# Side-chain substitutions in a nanobody against a bacterial toxin

The starting design was a 119-residue nanobody (VHH) modelled against a toxin from Gammaproteobacteria, possibly a single domain of it. All structures and outcomes here were predicted by computation, and none was measured experimentally.

Target sequence: MYKLSNKAAEDFGGIYEYTFLNFGEQQADRYVEEMEASLNTLSGSPMIGRECSEIGPGIRRHDHHKHAFFYRIREQDIFILRILHQQMDPLLHLM

Starting design: QVQLQESGGGLVQAGGSLRLSCAASGYTFNLNIMAWYRQAPGKEREFVAAIFYGHITRYADSVKGRFTISRDNAKNTVYLQMNSLKPEDTAVYYCAASYSIGFRSLDYWGQGTQVTVSS

Computed backbone of the complex, before any changes:
């Protein structure tokens, strides 16, 4: 199970909007389905993301196409902190 | 745990308008998707409209141009403005919500509010 922070939800909204406006509804929906499948896989195997101690304690990163999920593992879920484009500097954009 | 409560249903003549509200309570932190579905007697529940936390909207083809979904994130409330109503819009309207990014996996559902459009 995964949960989004407020910032991650805003990140997702921006990604969906960008994809929809530039590539259309079908492509946006397909990318969302792929992202959700990736998040569900990550929820089932939270240790597959790499540790990013340079960003903060307990923070992990998992990549999907052009975006990275930054998250923490919690008792009942994974908590998605941000969803950033892979070219963005996470130290400048994380929380 | 989230509870959803719809309101604003009723009887209206064809061509009329109605505004539905759905208030979310309980643990409402970061509900990513809020949506409206409807179910007419003897039919499957069908998608009507959805809104993401960032105000991105989606509509079923049958309601585009007539219905408008909106959201007040501070109140965790979603609205459905229904204009140019037709008898085929008669249904129980359900509010749904999720923390996930995919709207096929809506986790929370309200009890529904009846909308009846007379000819």
């Amino acid at each position: 199970m995964y949960k989004l922070s407020n910032k991650a939800a805003e990140d997702f909204g921006g990604i969906y909007e960008y994809t929809f406006l530039n590539f259309g509804e079908q492509q946006a929906d397909r990318y969302v389905e792929e992202m959700e499948a990736s998040l569900n896989t990550l929820s089932g195997s939270p240790m597959i993301g790499r540790e990013c101690s340079e960003i903060g304690p307990g923070i992990r990163r998992h990549d999907h196409h052009k975006h990275a999920f930054f998250y923490r593992i919690r008792e009942q879920d994974i908590f998605i902190l941000r969803i950033l484009h892979q070219q963005m500097d996470p130290l400048l954009h994380l929380m | 745990q989230v509870q959803l409560q719809e309101s604003g249903g009723g009887l209206v003549q064809a061509g009329g308008s109605l505004r539905l509200s759905c208030a979310a309570s309980g643990y409402t932190f970061n509900l990513n998707i809020m949506a409206w579905y409807r179910q007419a007697p003897g039919k499957e529940r069908e998608f009507v409209a959805a809104i993401f936390y960032g105000h991105i909207t989606r509509y079923a083809d049958s309601v585009k141009g007539r219905f408008t979904i909106s959201r007040d994130n501070a109140k965790n409330t979603v609205y459905l403005q229904m204009n140019s109503l037709k008898p085929e819009d008669t249904a129980v309207y359900y509010c749904a919500a999720s923390y996930s990014i995919g709207f096929r996996s809506l986790d929370y559902w309200g009890q529904g509010t009846q909308v009846t459009v007379s000819s």

Numbering runs sequentially along each chain and follows no antibody scheme. All three of the nanobody's binding loops met the target. In CDR1, Phe29 lay against target Asn6 and Phe79, and Asn30 hydrogen-bonded to the target backbone. In CDR2, Ile56 rested on target Tyr16 and Glu17, while Arg58 formed salt bridges with target Glu25 and Asp29. CDR3 placed Ile101 among the target's helical residues Phe12, Val32, Met35 and Glu36.

Each mutant was made from, and compared with, the best sequence so far, called the working design.

## 1. Phe52→Arg

On this prediction, Phe52→Arg in CDR2 would leave binding about the same. Phenylalanine had made no steady target contact, and the arginine mutant could not be placed reliably, so the contacts offered no explanation. The starting design was retained.

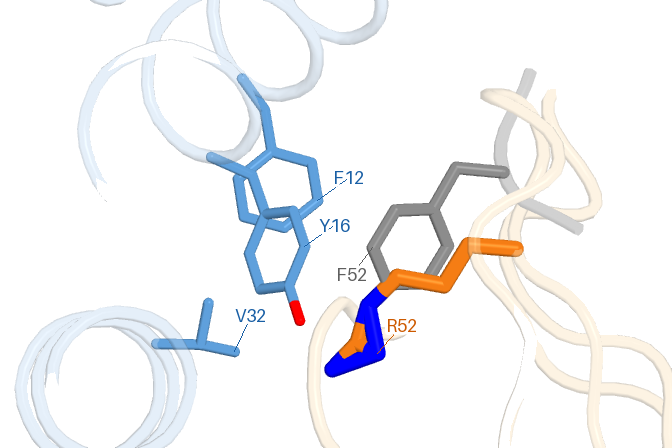
Phe52→Arg near target Phe12, Tyr16 and Val32, with the old side chain gray, the new one orange and target residues blue. Throughout, dashed lines are the polar contacts of just the one model drawn; the description keeps to bonds found in a majority of the models.

## 2. Gly54→Ala

The Gly54→Ala mutant in CDR2 was predicted to bind far more strongly than the working design. Glycine had lacked steady contacts, whereas alanine grazed target Ala9, Glu10 and Gly13. Binder Tyr53 also engaged target Asn6, and binder Tyr27 reached target Lys3. Alanine restricts the backbone more than glycine does, so it may have steadied the loop against the helix. It was carried forward.

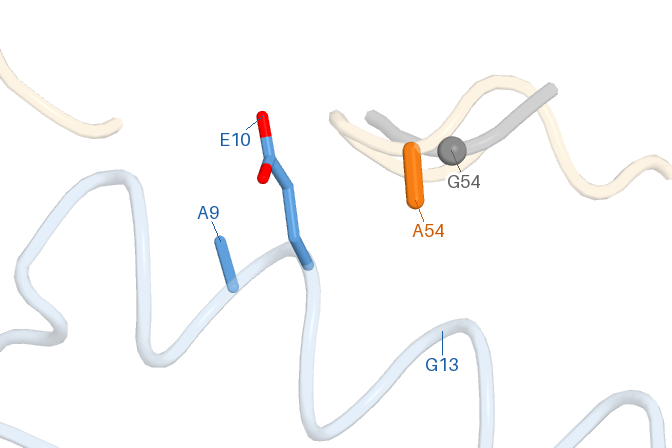
Gly54→Ala beside target Ala9, Glu10 and Gly13.

## 3. Ser100→Gly

There was reason to expect that Ser100→Gly in CDR3 would strengthen binding. Serine had leaned on target Tyr2 and hydrogen-bonded to target Glu36, while glycine only brushed Tyr2. Those losses did not explain the gain, though glycine may have let the loop settle more comfortably. Gly100 joined the working design.

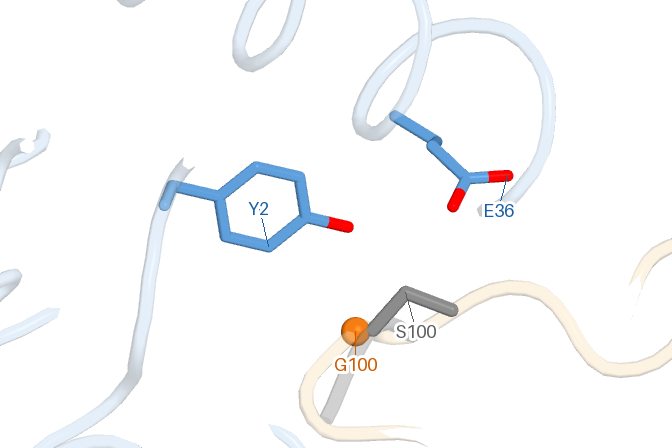
Ser100→Gly with target Tyr2 and Glu36.

## 4. Gly100→Val

For the modelled complex, Gly100→Val was a strongly affinity-reducing change. Glycine had sat lightly against target Tyr2, and with valine no dependable binding arrangement emerged. Valine may have suited this part of the loop poorly, but the cause remained uncertain. Glycine stayed.

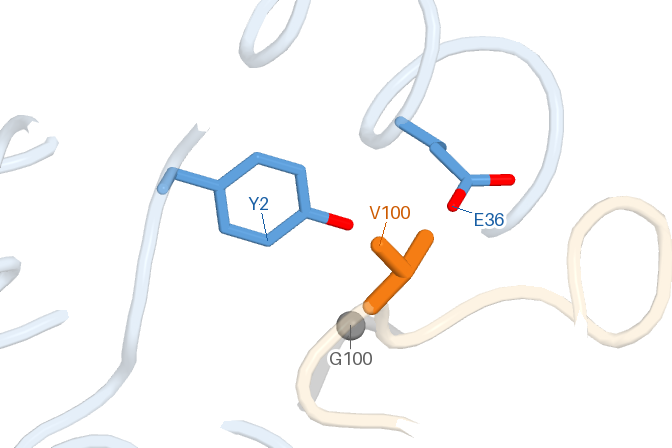
Gly100→Val laid onto the earlier design's pose, with target Tyr2 and Glu36.

## 5. Phe52→Trp

The sequence containing Phe52→Trp was computed to bind about as tightly as the working design. By now Phe52 lay against target Phe12 and Tyr16, and tryptophan kept only the Phe12 contact. One aromatic side chain apparently could stand in for another on this patch, but the substitution was not adopted.

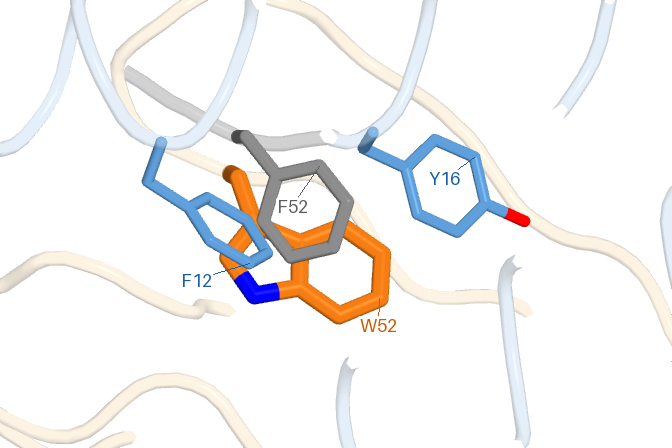
Phe52→Trp beside target Phe12 and Tyr16.

## 6. Asn32→Tyr and Phe52→Ile

With Asn32→Tyr in CDR1 and Phe52→Ile in CDR2, the binder was expected to bind far less avidly. Asn32 had skimmed target Leu4, Ala9 and Phe12, and tyrosine instead hydrogen-bonded to the Leu4 backbone. Ile52 lost phenylalanine's contacts with target Phe12 and Tyr16. Binder Tyr27 and Tyr53 also lost packing, although Ile101 gained contacts. This mutant alone could not apportion the damage, and both substitutions were dropped.

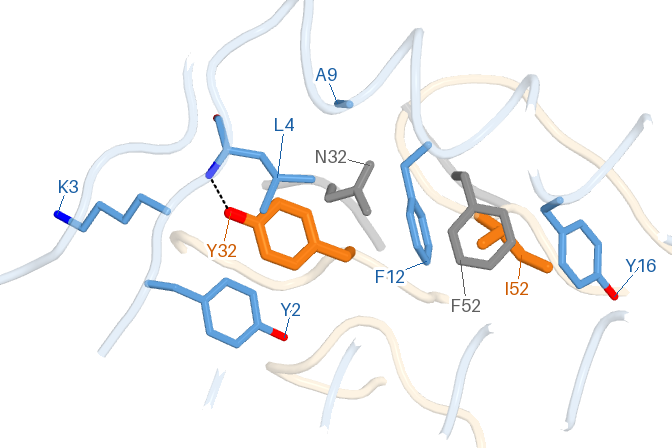
Asn32→Tyr and Phe52→Ile with target residues including Leu4, Ala9, Phe12 and Tyr16.

## 7. Phe52→Gly

On this prediction, Phe52→Gly would make binding much weaker. The ring's contacts with target Phe12 and Tyr16 vanished, and the binder took a different pose, with Gly52 just reaching target Glu17 and Leu21. The ring had probably helped to seat the working design, which kept it.

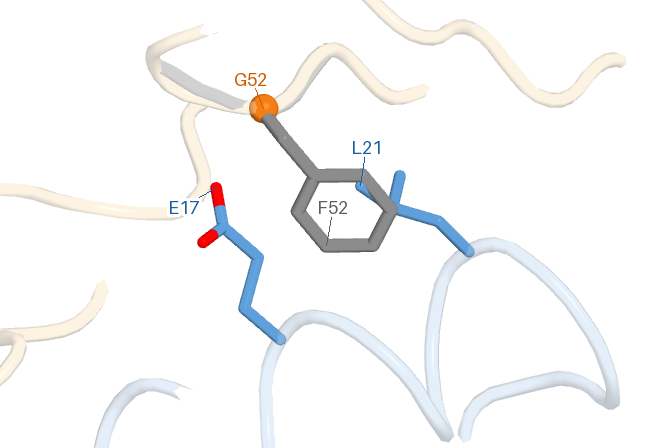
Phe52→Gly with target Glu17 and Leu21, the old binder laid onto the new pose.

## 8. Asn32→Met

The Asn32→Met mutant was predicted to show far weaker binding than the working design. Methionine pressed against target Leu4, Ala9 and Phe12, which asparagine had only grazed. However, binder Tyr53 lost packing with target Asn6 and Glu10, and binder Ile56 with target Glu17. The longer side chain may have gained local contact by displacing CDR2. Asn32 stayed.

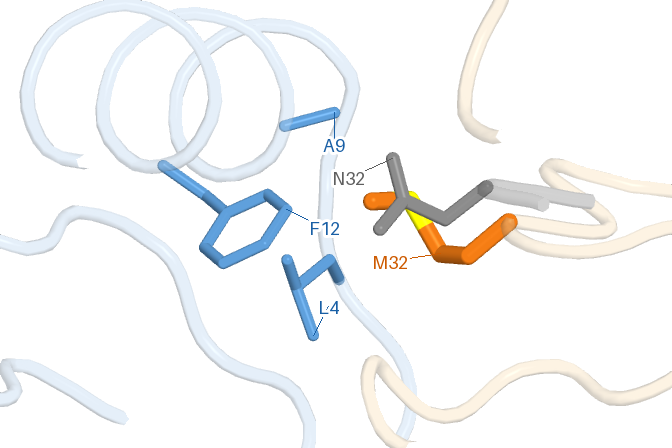
Asn32→Met with target Leu4, Ala9 and Phe12.

## 9. Tyr53→Asn and Ile101→Leu

There was reason to expect that Tyr53→Asn in CDR2 with Ile101→Leu in CDR3 would greatly weaken binding. Tyr53 had covered target Asn6, Ala9 and Glu10 and hydrogen-bonded to Asn6, while asparagine scarcely reached Ala9. Leu101 kept the backbone hydrogen bond to target Tyr2 and contact with target Phe12, Met35 and Leu39, but lost Leu4, Val32 and Glu36. Poorer fit at either site could have been responsible, and neither substitution was kept.

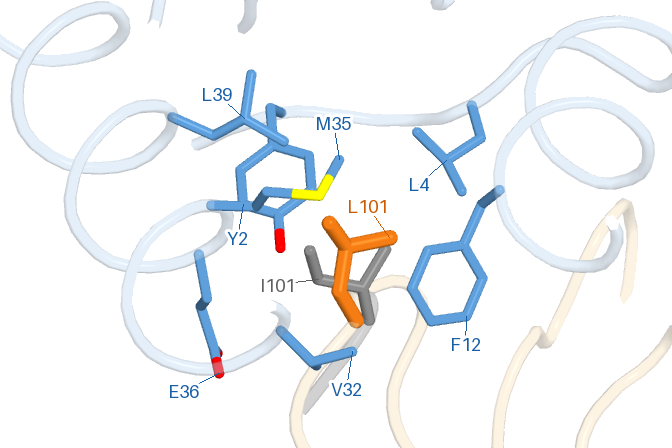
Ile101→Leu among target Tyr2, Leu4, Phe12, Val32, Met35, Glu36 and Leu39.

## 10. Asn32→Tyr

In the computed complex, Asn32→Tyr alone was a sharply affinity-reducing change. No trustworthy pose was available to compare with asparagine's light contacts. The substitution could therefore have accounted for the loss in mutant 6 and, like methionine, suggested limited room here. It was discarded.

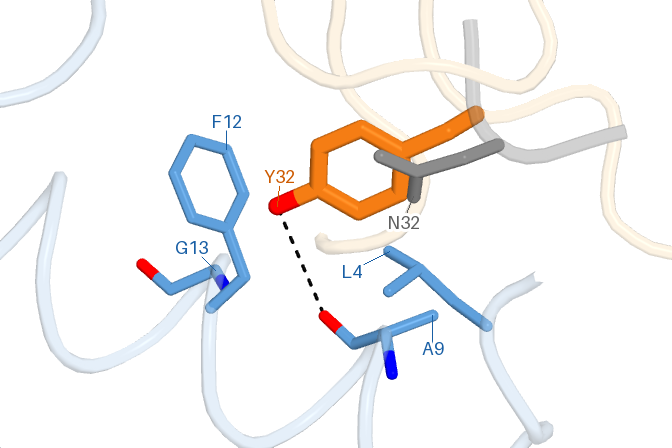
Asn32→Tyr near target Leu4, Ala9, Phe12 and Gly13.

## 11. Gly100→Thr and Gly102→Gln

The sequence containing Gly100→Thr and Gly102→Gln in CDR3 bound with roughly unchanged predicted tightness. Thr100 met target Tyr2 more fully than glycine had, and Gln102 replaced a backbone hydrogen bond to target Glu36 with packing. Binder Ile101 lost target Leu4 and Leu39, and binder Arg104 its salt bridge to target Glu33, so gains and losses perhaps cancelled. Because threonine is branched like valine, branching alone seemed unlikely to explain mutant 4. The working design stood.

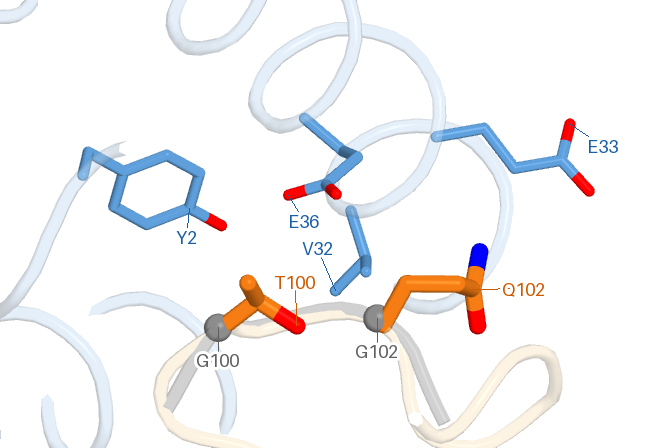
Gly100→Thr and Gly102→Gln with target Tyr2, Val32, Glu33 and Glu36.

## 12. Arg58→His

With Arg58→His in CDR2, the binder was expected to bind less avidly. Arginine had formed salt bridges with target Glu25 and Asp29 and contacted target Tyr16. Histidine hydrogen-bonded to both acids but lost the salt bridges and Tyr16. Being shorter and mostly uncharged, it probably matched this acidic patch less well. Arg58 remained.

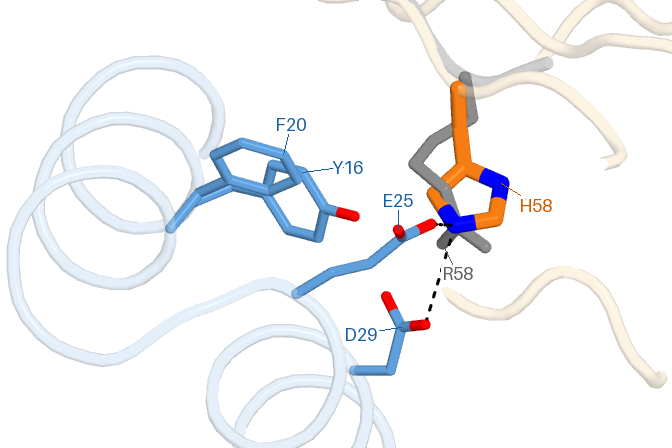
Arg58→His with target Tyr16, Phe20, Glu25 and Asp29.

## 13. Ile56→Val and Gly102→Ser

On this prediction, Ile56→Val in CDR2 with Gly102→Ser in CDR3 would make binding stronger. Valine preserved isoleucine's contacts with target Gly13, Tyr16 and Glu17. Serine exchanged glycine's backbone hydrogen bond to target Glu36 for packing there and a hydrogen bond to target Glu33. Binder Arg58 lost target Tyr16, and binder Arg104 its Glu33 salt bridge. Serine's new bond may have helped, but neither substitution was tested alone. Both were carried forward.

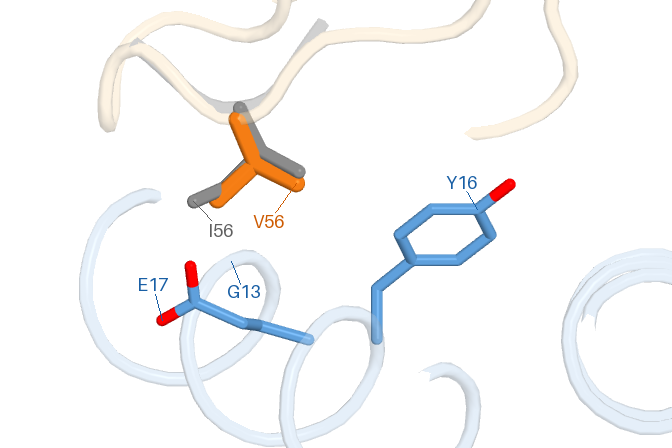
Ile56→Val beside target Gly13, Tyr16 and Glu17.

## 14. Tyr53→Leu and Ala54→Gly

The mutant combining Tyr53→Leu and Ala54→Gly was predicted to bind far more weakly than the working design. Of tyrosine's target partners, leucine kept Ala9 but lost Asn6 and Glu10, while glycine gave up alanine's contact with Glu10. Together they probably loosened CDR2's hold on this helix, and neither was kept.

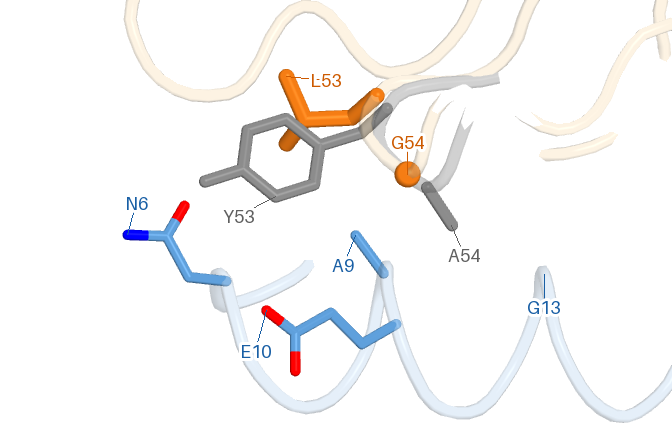
Tyr53→Leu and Ala54→Gly with target Asn6, Ala9, Glu10 and Gly13.

## 15. Ile33→Val and Phe52→Trp

There was reason to expect that Ile33→Val in CDR1 with Phe52→Trp in CDR2 would strengthen binding. Position 33 made no steady target contact before or after. Tryptophan now lay against both target Phe12 and Tyr16, as phenylalanine had, and binder Phe103 gained contact with target Asp29. Since tryptophan was neutral in mutant 5, the smaller Val33 or the intervening substitutions may have helped accommodate it. Both entered the working design.

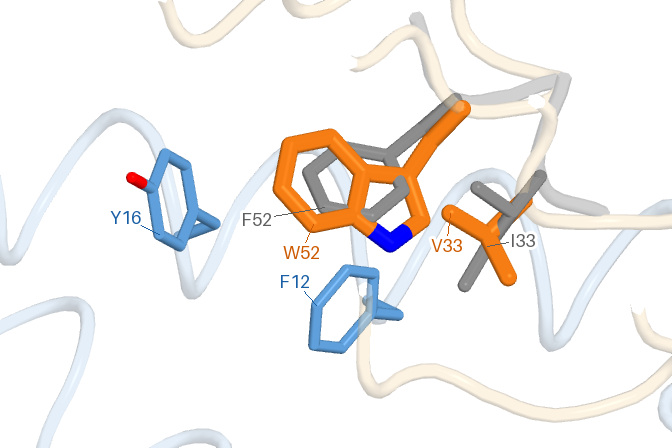
Phe52→Trp and Ile33→Val with target Phe12 and Tyr16.

## 16. Ser102→Asn

For the modelled complex, Ser102→Asn was an essentially affinity-neutral change. Asparagine kept serine's contacts, adding packing with target Val32 and a hydrogen bond to target Glu36. Binder Tyr27 and Arg104 lost packing with target Lys3 and Glu33, respectively, possibly offsetting those additions. Serine stayed.

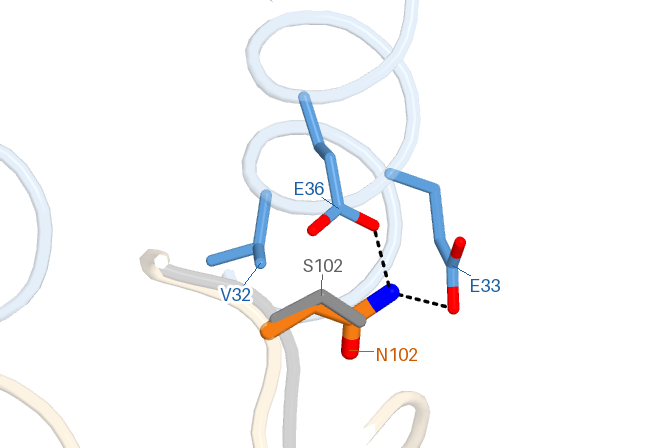
Ser102→Asn beside target Val32, Glu33 and Glu36.

## 17. Tyr99→Asp and Ser102→Leu

The sequence containing Tyr99→Asp and Ser102→Leu in CDR3 was computed to bind more loosely. Asp99 kept tyrosine's contact with target Lys3 and added a salt bridge, though binder Tyr27 lost that lysine. Leu102 lay across target Val32, Glu33 and Glu36 without serine's hydrogen bond. Covering acids with a nonpolar side chain may have been costly, but the two effects were not separated. The pair was dropped.

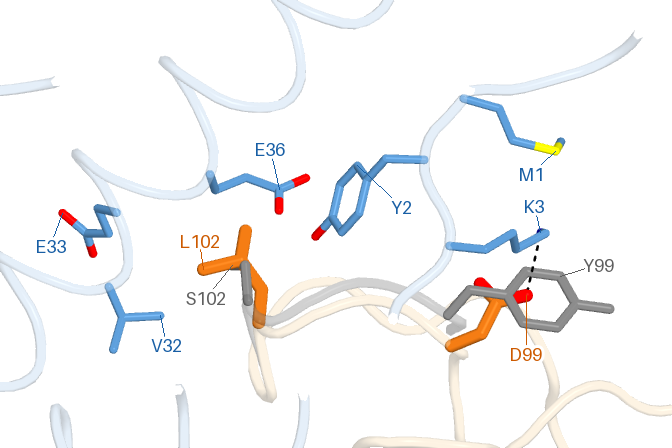
Tyr99→Asp and Ser102→Leu with target residues including Lys3, Val32, Glu33 and Glu36.

## 18. Tyr27→Trp and Gly100→Trp

With Tyr27→Trp in CDR1 and Gly100→Trp in CDR3, the binder was expected to bind less avidly. Trp27 lost tyrosine's contact with target Lys3. Trp100 rested on target Tyr2 and Glu36, where glycine had only brushed Tyr2, and binder Ile101 and Ser102 gained backbone hydrogen bonds to Glu36. The lost contact or strain in CDR3 may have outweighed these gains. Neither substitution was kept.

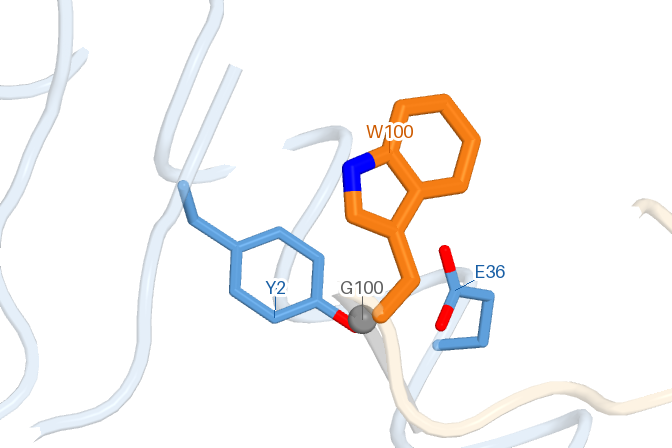
Gly100→Trp with target Tyr2 and Glu36.

## What this target wants from a binder

Mutant 15 was the best overall, with far stronger predicted binding than the start and a confidently modelled interface. It carried Ile33→Val, Phe52→Trp, Gly54→Ala, Ile56→Val, Ser100→Gly and Gly102→Ser.

Final design: QVQLQESGGGLVQAGGSLRLSCAASGYTFNLNVMAWYRQAPGKEREFVAAIWYAHVTRYADSVKGRFTISRDNAKNTVYLQMNSLKPEDTAVYYCAASYGISFRSLDYWGQGTQVTVSS

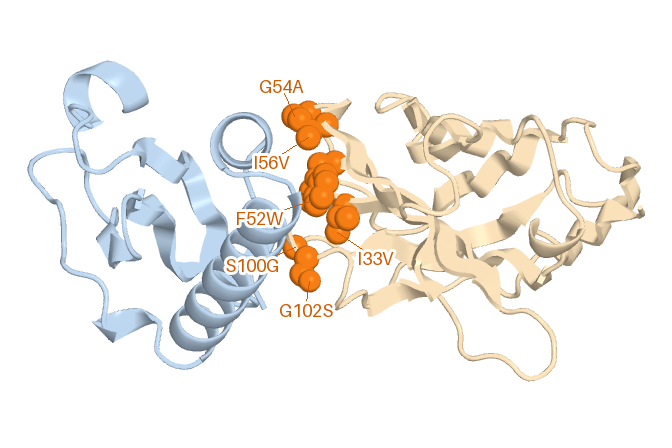
The final complex, with the target pale blue, the binder pale orange and side chains that differ from the start as orange spheres.

The predictions favored aromatic residues at binder positions 52 and 53, the first against target Phe12 and Tyr16 and the second against target Asn6, Ala9 and Glu10, although Tyr53 was only replaced in paired substitutions. They preferred alanine to glycine at binder position 54, and a long, positive Arg58 facing target Glu25 and Asp29. In CDR3 they favored Ile101 in the hydrophobic patch around target Phe12, Met35 and Leu39, flanked by glycine at 100 and a small hydrogen-bonding side chain, serine or asparagine, at 102. Support for Ile101, Val33 and Val56 likewise came from paired substitutions.

The predictions argued against methionine or tyrosine at binder position 32, glycine at 52, histidine at 58 and valine at 100. They also cautioned against adding contacts at one position while losing others across the interface.